Client: This site on the DUF4430 domain-containing protein from Salmonella enterica combines a strand offering backbone hydrogen bonds, a hydrophobic helical surface and several glutamates. How does a nanobody cover the greasy parts while keeping the polar groups satisfied?

The target is: MKRATVIVLIFLFIGKCNGTQFNDIYKVCNIEHINNIEIIYYPVYINTYTAMSDKELQLRYIYKLEIINIRESPEYGEILKMLNIKYVNGNKKSDIRWGVRISSEDNKFCQLYFDGFGKYGKINDTNVSFEKNNIIEWVRKKAPLFVEYDNLLSG

The starting nanobody is: DVQLVESGGGLVQPGGSLRLSCAASGFDFSLHDMGWFRQAPGKEREFIGGIGANPLIRYYAVSVKGRFTISRDNSKNTLYLQMNSLRPEDTAVYYCAALLRPPDSGNPDYIYWGQGTLVTVSS

Folding the sequences together gives this model.
Amino acid sequence: MKRATVIVLIFLFIGKCNGTQFNDIYKVCNIEHINNIEIIYYPVYINTYTAMSDKELQLRYIYKLEIINIRESPEYGEILKMLNIKYVNGNKKSDIRWGVRISSEDNKFCQLYFDGFGKYGKINDTNVSFEKNNIIEWVRKKAPLFVEYDNLLSG
Amino acid sequence: DVQLVESGGGLVQPGGSLRLSCAASGFDFSLHDMGWFRQAPGKEREFIGGIGANPLIRYYAVSVKGRFTISRDNSKNTLYLQMNSLRPEDTAVYYCAALLRPPDSGNPDYIYWGQGTLVTVSS
Repeated sequence: MKRATVIVLIFLFIGKCNGTQFNDIYKVCNIEHINNIEIIYYPVYINTYTAMSDKELQLRYIYKLEIINIRESPEYGEILKMLNIKYVNGNKKSDIRWGVRISSEDNKFCQLYFDGFGKYGKINDTNVSFEKNNIIEWVRKKAPLFVEYDNLLSG
Repeated sequence: DVQLVESGGGLVQPGGSLRLSCAASGFDFSLHDMGWFRQAPGKEREFIGGIGANPLIRYYAVSVKGRFTISRDNSKNTLYLQMNSLRPEDTAVYYCAALLRPPDSGNPDYIYWGQGTLVTVSS
């Protein structure tokens, strides 16, 4: 191995020594073979008095969104971009309001949970902090009645 | 003029089924999200579910999960609500709604309402 090659690799590691390595859900969630997405939501405008856990969300969610036959959708590419999620392991305790189940053609699934801002939650039982999570923004664009119900009724 | 006209309401026994229709006119139906709401006597209007301009995007309140199905037929400018396994607590006026979103992000979304159709579930 040439000495110049080692120096280049060291500079790349030094550039990342500020402590953040992002994980990508692409391989963990089998994104290339997805077929359905189910999203459950407990509206952030409803006060729960205590932070909601992922287990409580599964029992108490108010709304469910389904995206079926994703591979047949003209929006397949946009859905893949929405799922370009970056995260690090570990988080702070958070008020879970969103659950996302990504199902593949072979009946495997990946389960995400996160707070009302898409920042802290879980992926497949691992506590995570999301560095990039565009799901809420995508849902607001594609299913605005799902997340903006209270504003629509007031207006 | 945007118009939404619901039909198909009536009296039905518990466990029965009804199909509601909403005929839409005055806008490009295929480009807009549609929804169903209901209002029981003495209660606030409740969102039941919606369907996107992309009809593969559908969403429901948990109170109707597994019992109600939303669909649309863009060729007929018609929104549907199939209601199965009806219960007395489903008694309400059912409203069709259209979400008209202006092209630019600076303008507010508008929701247009139908006049409603009464569904009574009673023995």

Consultant: All structures and outcomes here are computed rather than measured. Numbering runs sequentially along each chain, with no antibody scheme.

At the start, binder R58, Y60 and V62 pair backbone to backbone with target E66, K64 and I62. Binder F37, F47, Y59 and L99 cover the helical surface, including target P144, L145, F146, Y149 and L152. In CDR2, binder N54 and L56 lie beside target S73.

Client: Is the L99W/R101W mutant predicted to bind the target more strongly?

Consultant: No, it is predicted to bind far more weakly, so the start remains the running best. In CDR3, binder L99 rests against target P144 and L152, while binder R101 touches that proline and hydrogen-bonds to the backbone of target K141. The mutant has no reliable pose. Two tryptophans may be too bulky here, but neither can be singled out.

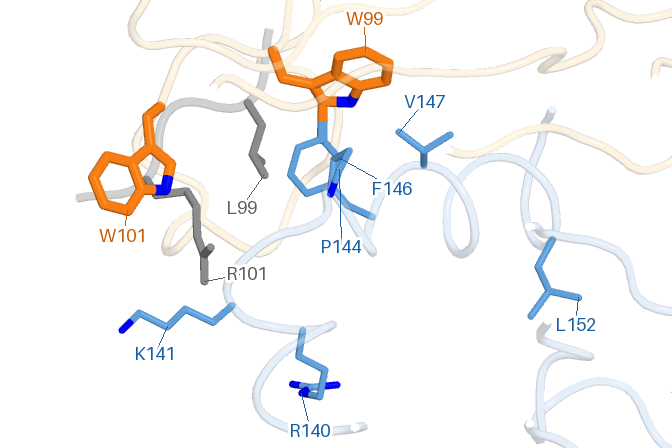
Binder mutations L99W/R101W near target K141, P144 and L152, with old side chains gray, new ones orange and target residues blue. Each close-up shows one of several predicted models, with close polar atoms joined by dashes; the text goes by what most predictions agree on, which may be fewer bonds.

Client: Does Y59L/R101N reduce the binder's predicted affinity?

Consultant: Yes, predicted affinity falls, and the pair is dropped. Binder Y59, in CDR2, lies against target L65, A143, L145 and F146. Leucine may fill that space less well than a ring, and asparagine has less reach than binder R101. With no dependable placement of the mutant, both explanations are inferences.

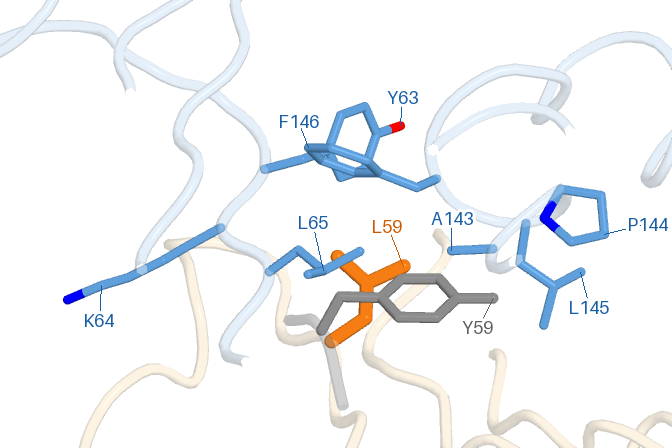
Binder mutation Y59L with target L65, A143, L145 and F146.

Client: Rate D33E/G35E/Y59E/I111A as positive, negative or null for affinity.

Consultant: Strongly negative, by prediction, so nothing is kept. Binder D33 and G35 in CDR1 and I111 in CDR3 only graze the target, whereas binder Y59 is well packed. The mutant cannot be placed with confidence. Bringing three glutamates toward a largely hydrophobic surface probably costs them water without offering good partners.

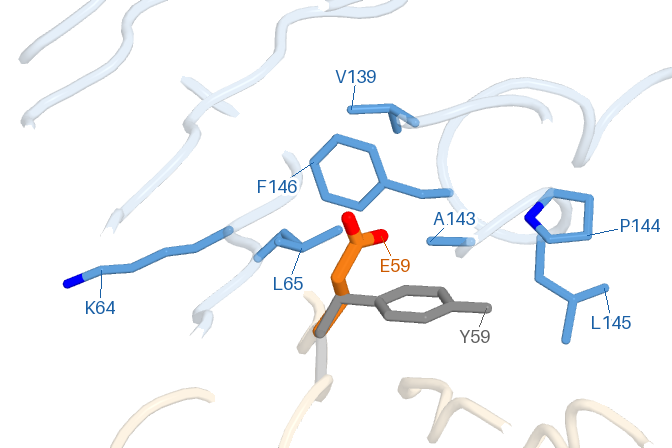
Binder mutation Y59E, laid onto the earlier design's pose, with target L65, A143, L145 and F146.

Client: Is N54F/L56N/R58S/Y59R expected to bind more strongly?

Consultant: No, it is expected to bind much more weakly and is discarded. The original CDR2 residues hydrogen-bond to target S73, pair with the backbone of target E66 and cover the patch around target F146. No trustworthy pose shows what survives. Charge at binder position 59 is a plausible liability, though the other mutations may contribute.

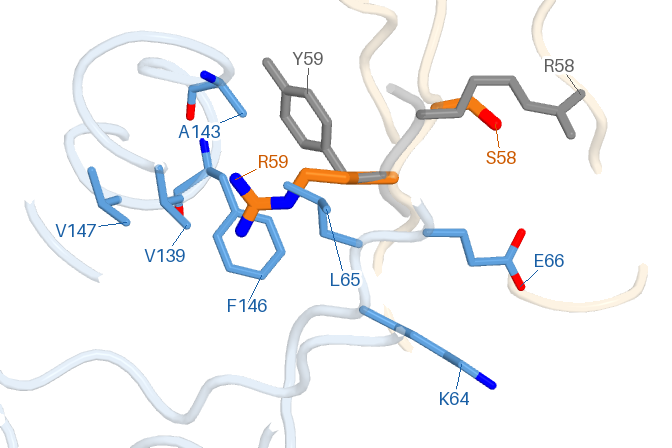
Binder mutations R58S/Y59R, laid onto the earlier design's pose, with target L65, E66, A143 and F146.

Client: Does R101F alone reduce affinity?

Consultant: No, it leaves predicted affinity about as it is, and it is not adopted. Phenylalanine gives up the arginine's contacts with target K141 and P144 and finds no lasting partner. Meanwhile, binder P103 and Y110 settle against target P144 and L152 respectively, and binder D109 no longer sits near the like charge of target E148. These adjustments may offset the loss.

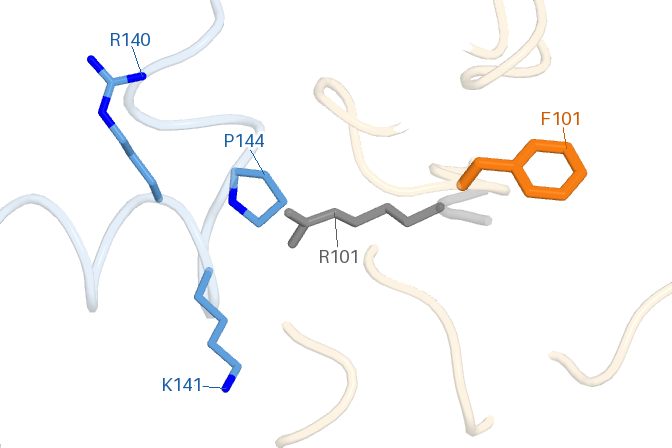
Binder mutation R101F with target R140, K141 and P144.

Client: How would you rate D33T/P55G/L99G/P102R: positive, negative or null?

Consultant: Negative for predicted affinity, so the start still stands. Binder P55 and P102 have no steady contacts and D33 only brushes the target, but L99G removes a side chain covering target P144 and L152. Lost packing or looser loops could be responsible, although the mutant's pose is too uncertain to tell.

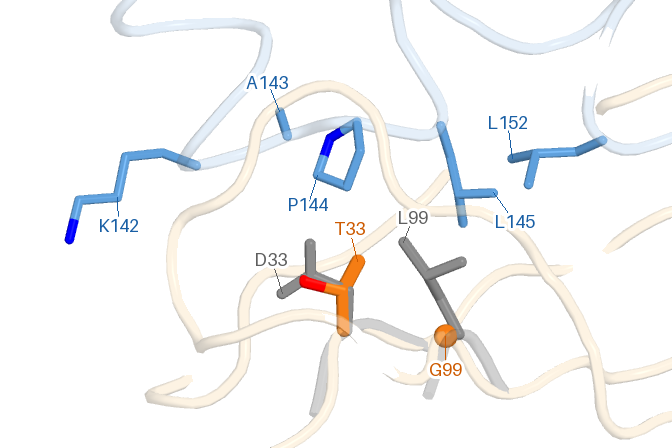
Binder mutations D33T/L99G, laid onto the earlier design's pose, with target K142, P144 and L152.

Client: Is the L56H mutant predicted to bind more strongly?

Consultant: Yes, it is predicted to bind more strongly and becomes the running best. The CDR2 leucine touches only target S73. Histidine lies against target N69, E72 and S73, hydrogen-bonds to the backbone of target I68 and N69, and pairs its own backbone with that of I68. A ring with polar nitrogens seems to suit this polar corner. Elsewhere, binder R58 gains a salt bridge to target E66, while binder F37 loses contact with target Y149.

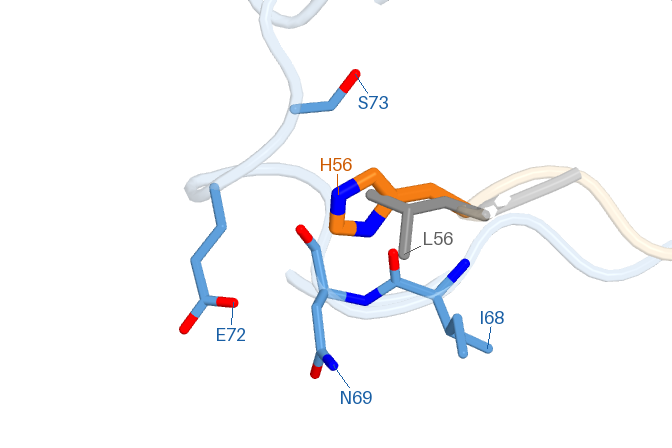
Binder mutation L56H with target I68, N69, E72 and S73.

Client: On that background, does N54S/P102S/P103L/S105P reduce affinity?

Consultant: No, it raises predicted affinity, and all four mutations carry forward. In the preceding design, binder N54 hydrogen-bonds to target S73 and E75 and leans on the latter. Serine keeps just the bond to E75, and binder I57 now touches that glutamate too. The smaller residue may let CDR2 settle better. The three CDR3 positions have no steady contacts before or after, but an effect through loop shape cannot be excluded.

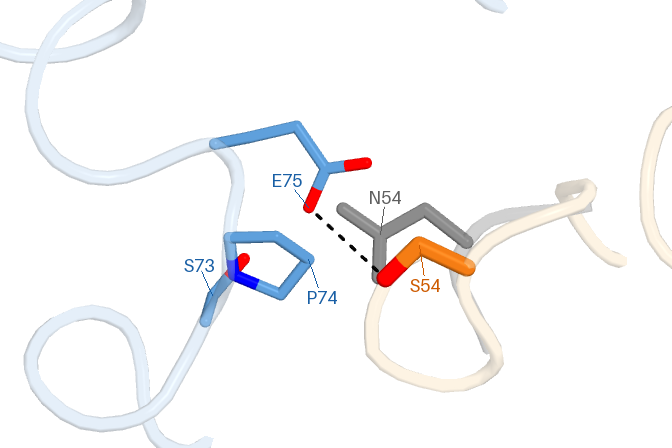
Binder mutation N54S with target S73, P74 and E75.

Client: Rate D33G/G35Q as positive, negative or null.

Consultant: Positive for computed affinity, so both join the running best. In CDR1, binder D33 only skims target K142 and P144, and glycine gives that up. Binder Q35 reaches target L145, where G35 had no steady contact, and binder R45 regains a backbone hydrogen bond to target Y149. Filling space beside the leucine may help, as may removing a carboxylate near hydrophobic surface. The two effects are not separated.

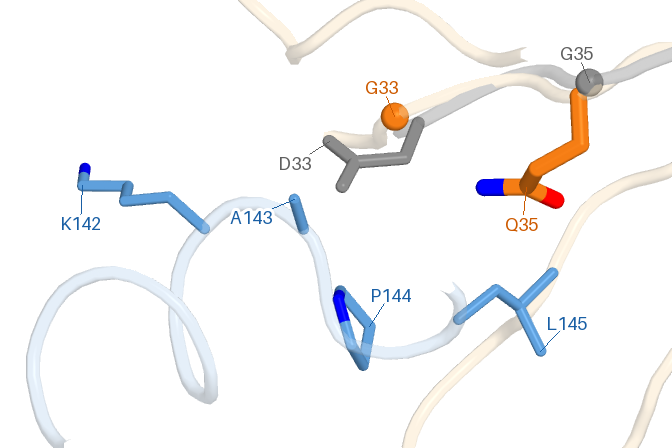
Binder mutations D33G/G35Q with target K142, A143, P144 and L145.

Client: Is R58L/D109E predicted to bind more tightly?

Consultant: No, its modelled binding is weaker, and it is set aside. Leucine at binder position 58 preserves the backbone pairing with target E66 but cannot form the salt bridge. Binder position 109, in CDR3, has no steady contact as either acid, so the lost charge pair is the likelier cause.

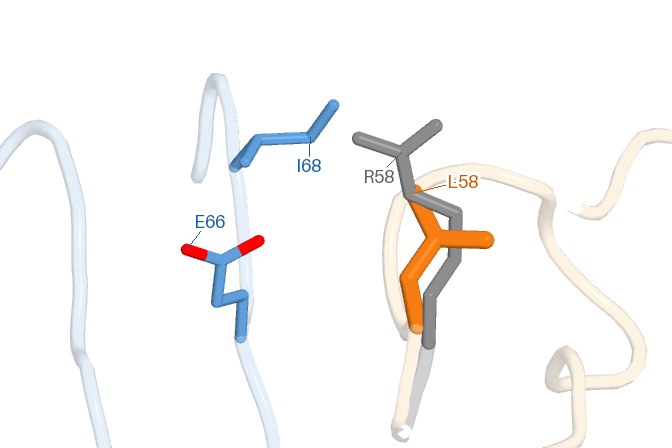
Binder mutation R58L with target E66 and I68.

Client: Does H56N/R101S lower affinity?

Consultant: Yes, it lowers predicted affinity, and the running best stays. Binder N56 still hydrogen-bonds to the backbone of target I68 and touches target S73, but loses the ring's contacts with target N69 and E72. In the running best, binder R101 touches target P144 and forms a salt bridge with target E148, while serine does neither. The bond from binder S54 to target E75 also disappears, so either mutation could matter.

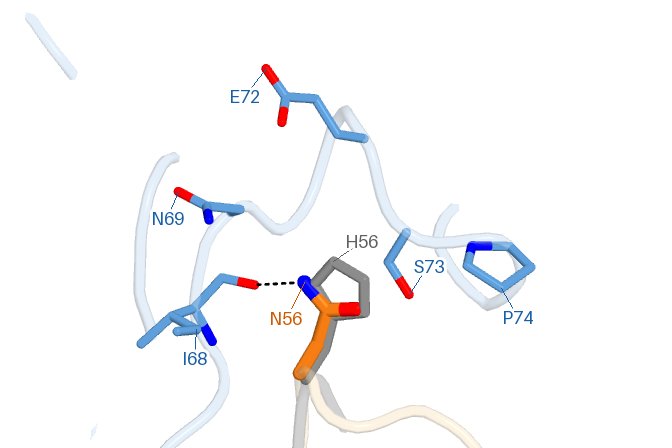
Binder mutation H56N with target I68, N69, E72 and S73.

Client: Is R58L/P108E positive, negative or null for affinity?

Consultant: Negative, by prediction, and it is not kept. Again binder L58 holds the backbone of target E66 without the salt bridge, and the accompanying CDR3 position has no lasting contact either way. Two weaker mutants sharing R58L strengthen the case for arginine, although neither isolates it.

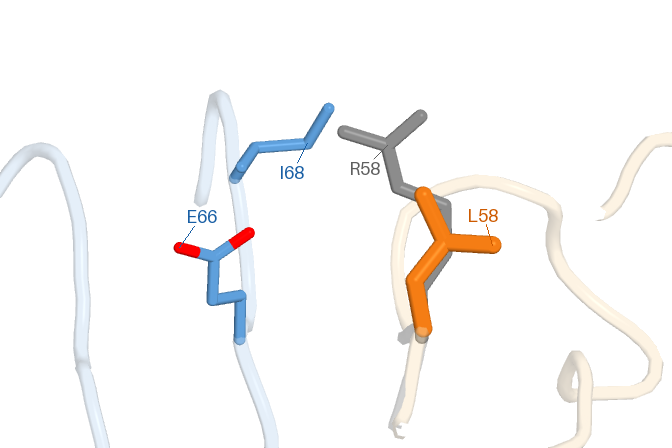
Binder mutation R58L beside target E66 and I68.

Client: Is G106L expected to bind more strongly?

Consultant: No, its predicted binding is comparable, so glycine stays. This CDR3 position does not steadily engage the target with either residue, and the added hydrophobic side chain apparently has nothing to cover.

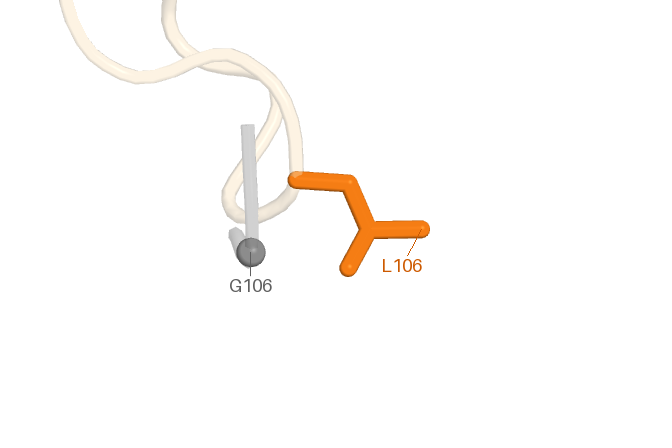
Binder mutation G106L, with no target residue close enough to be drawn.

Client: Does S54I reduce affinity?

Consultant: Yes, predicted affinity drops sharply, and serine is retained. Binder S54 hydrogen-bonds to target E75, whereas the mutant has no convincing pose. Isoleucine's side chain cannot donate that bond, and its branched hydrocarbon may crowd the carboxylate. This reading fits the workable asparagine and serine, and also the poor showing of the mutant containing N54F.

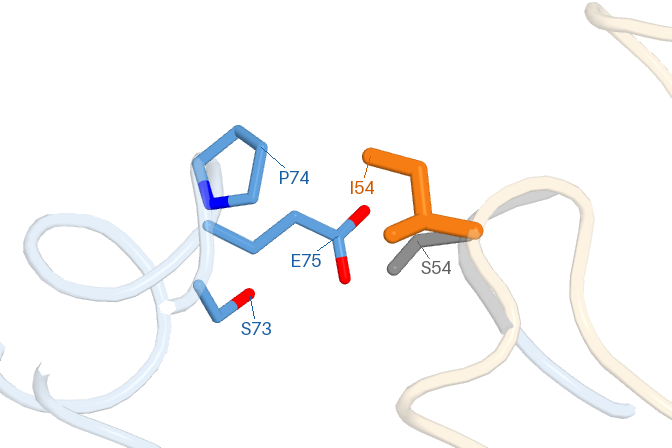
Binder mutation S54I with target S73, P74 and E75.

Client: Rate H56V as positive, negative or null.

Consultant: Strongly negative for predicted affinity, so histidine stays. Valine keeps the backbone pairing with target I68 and the contact with target S73, but no longer reaches target N69 or E72. Binder S54 also loses its bond to target E75. Leucine, asparagine and valine all lack histidine's wider packing, which suggests that both the ring's shape and its polarity count.

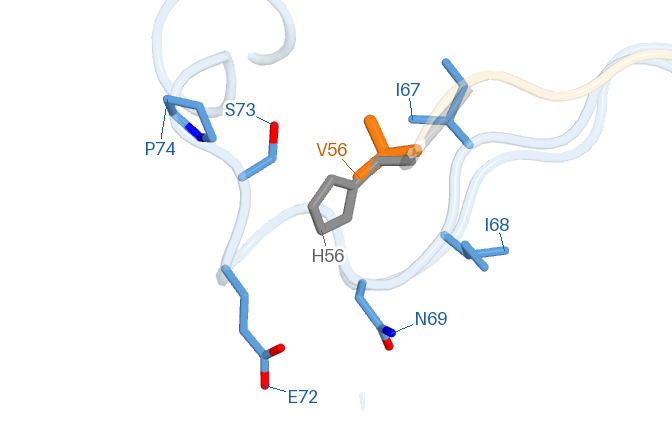
Binder mutation H56V with target I68, N69, E72 and S73.

Client: Is Q35G/L99G/R101S/I111T predicted to bind more strongly?

Consultant: No, it is predicted to bind far more weakly and is rejected. Binder Q35, L99 and R101 together contact target P144, L145, E148 and L152, with a light touch from binder I111. None of their replacements holds a steady contact. The pose shifts, and binder R45 and F47 lose a hydrogen bond and packing, respectively, with target Y149. Trimming these side chains together probably removes the support along the helical surface.

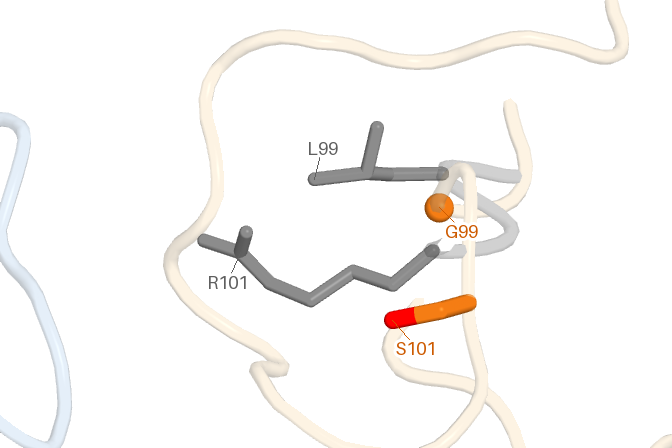
Binder mutations L99G/R101S, with the old binder laid onto the new pose and no target residue close enough to be drawn.

Client: Which design is best overall?

Consultant: The one carrying D33G/G35Q/N54S/L56H/P102S/P103L/S105P. It is predicted to bind far better than the start, with moderate confidence in the modelled interface.

Its sequence is: DVQLVESGGGLVQPGGSLRLSCAASGFDFSLHGMQWFRQAPGKEREFIGGIGASPHIRYYAVSVKGRFTISRDNSKNTLYLQMNSLRPEDTAVYYCAALLRSLDPGNPDYIYWGQGTLVTVSS

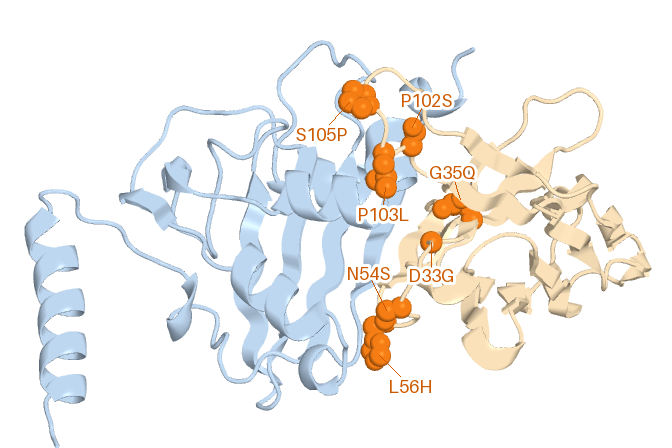
The whole final complex, with the target pale blue, the binder pale orange and side chains that differ from the start as orange spheres.

Client: What does this target want from a binder?

Consultant: The predictions favor backbone pairing from binder positions 56, 58, 60 and 62 to target I68, E66, K64 and I62, supported by well-matched polar side chains. Binder H56, against target N69, E72 and S73, has the clearest evidence. They also favor a small hydrogen-bond donor at binder position 54 for target E75, and probably arginine at binder position 58 for target E66.

Over the hydrophobic surface, the favored design keeps aromatic binder F37, F47 and Y59 and aliphatic I57 and L99, with binder Q35 reaching target L145. Binder R101 pairs with target E148, although phenylalanine does about as well in the starting background.

The predictions argue against branched hydrophobic residues at binder positions 54 and 56. From combined mutations, and so less certainly, they also argue against charge at binder position 59, paired tryptophans at 99 and 101, and stripping away the side chains that cover target P144, L145 and L152.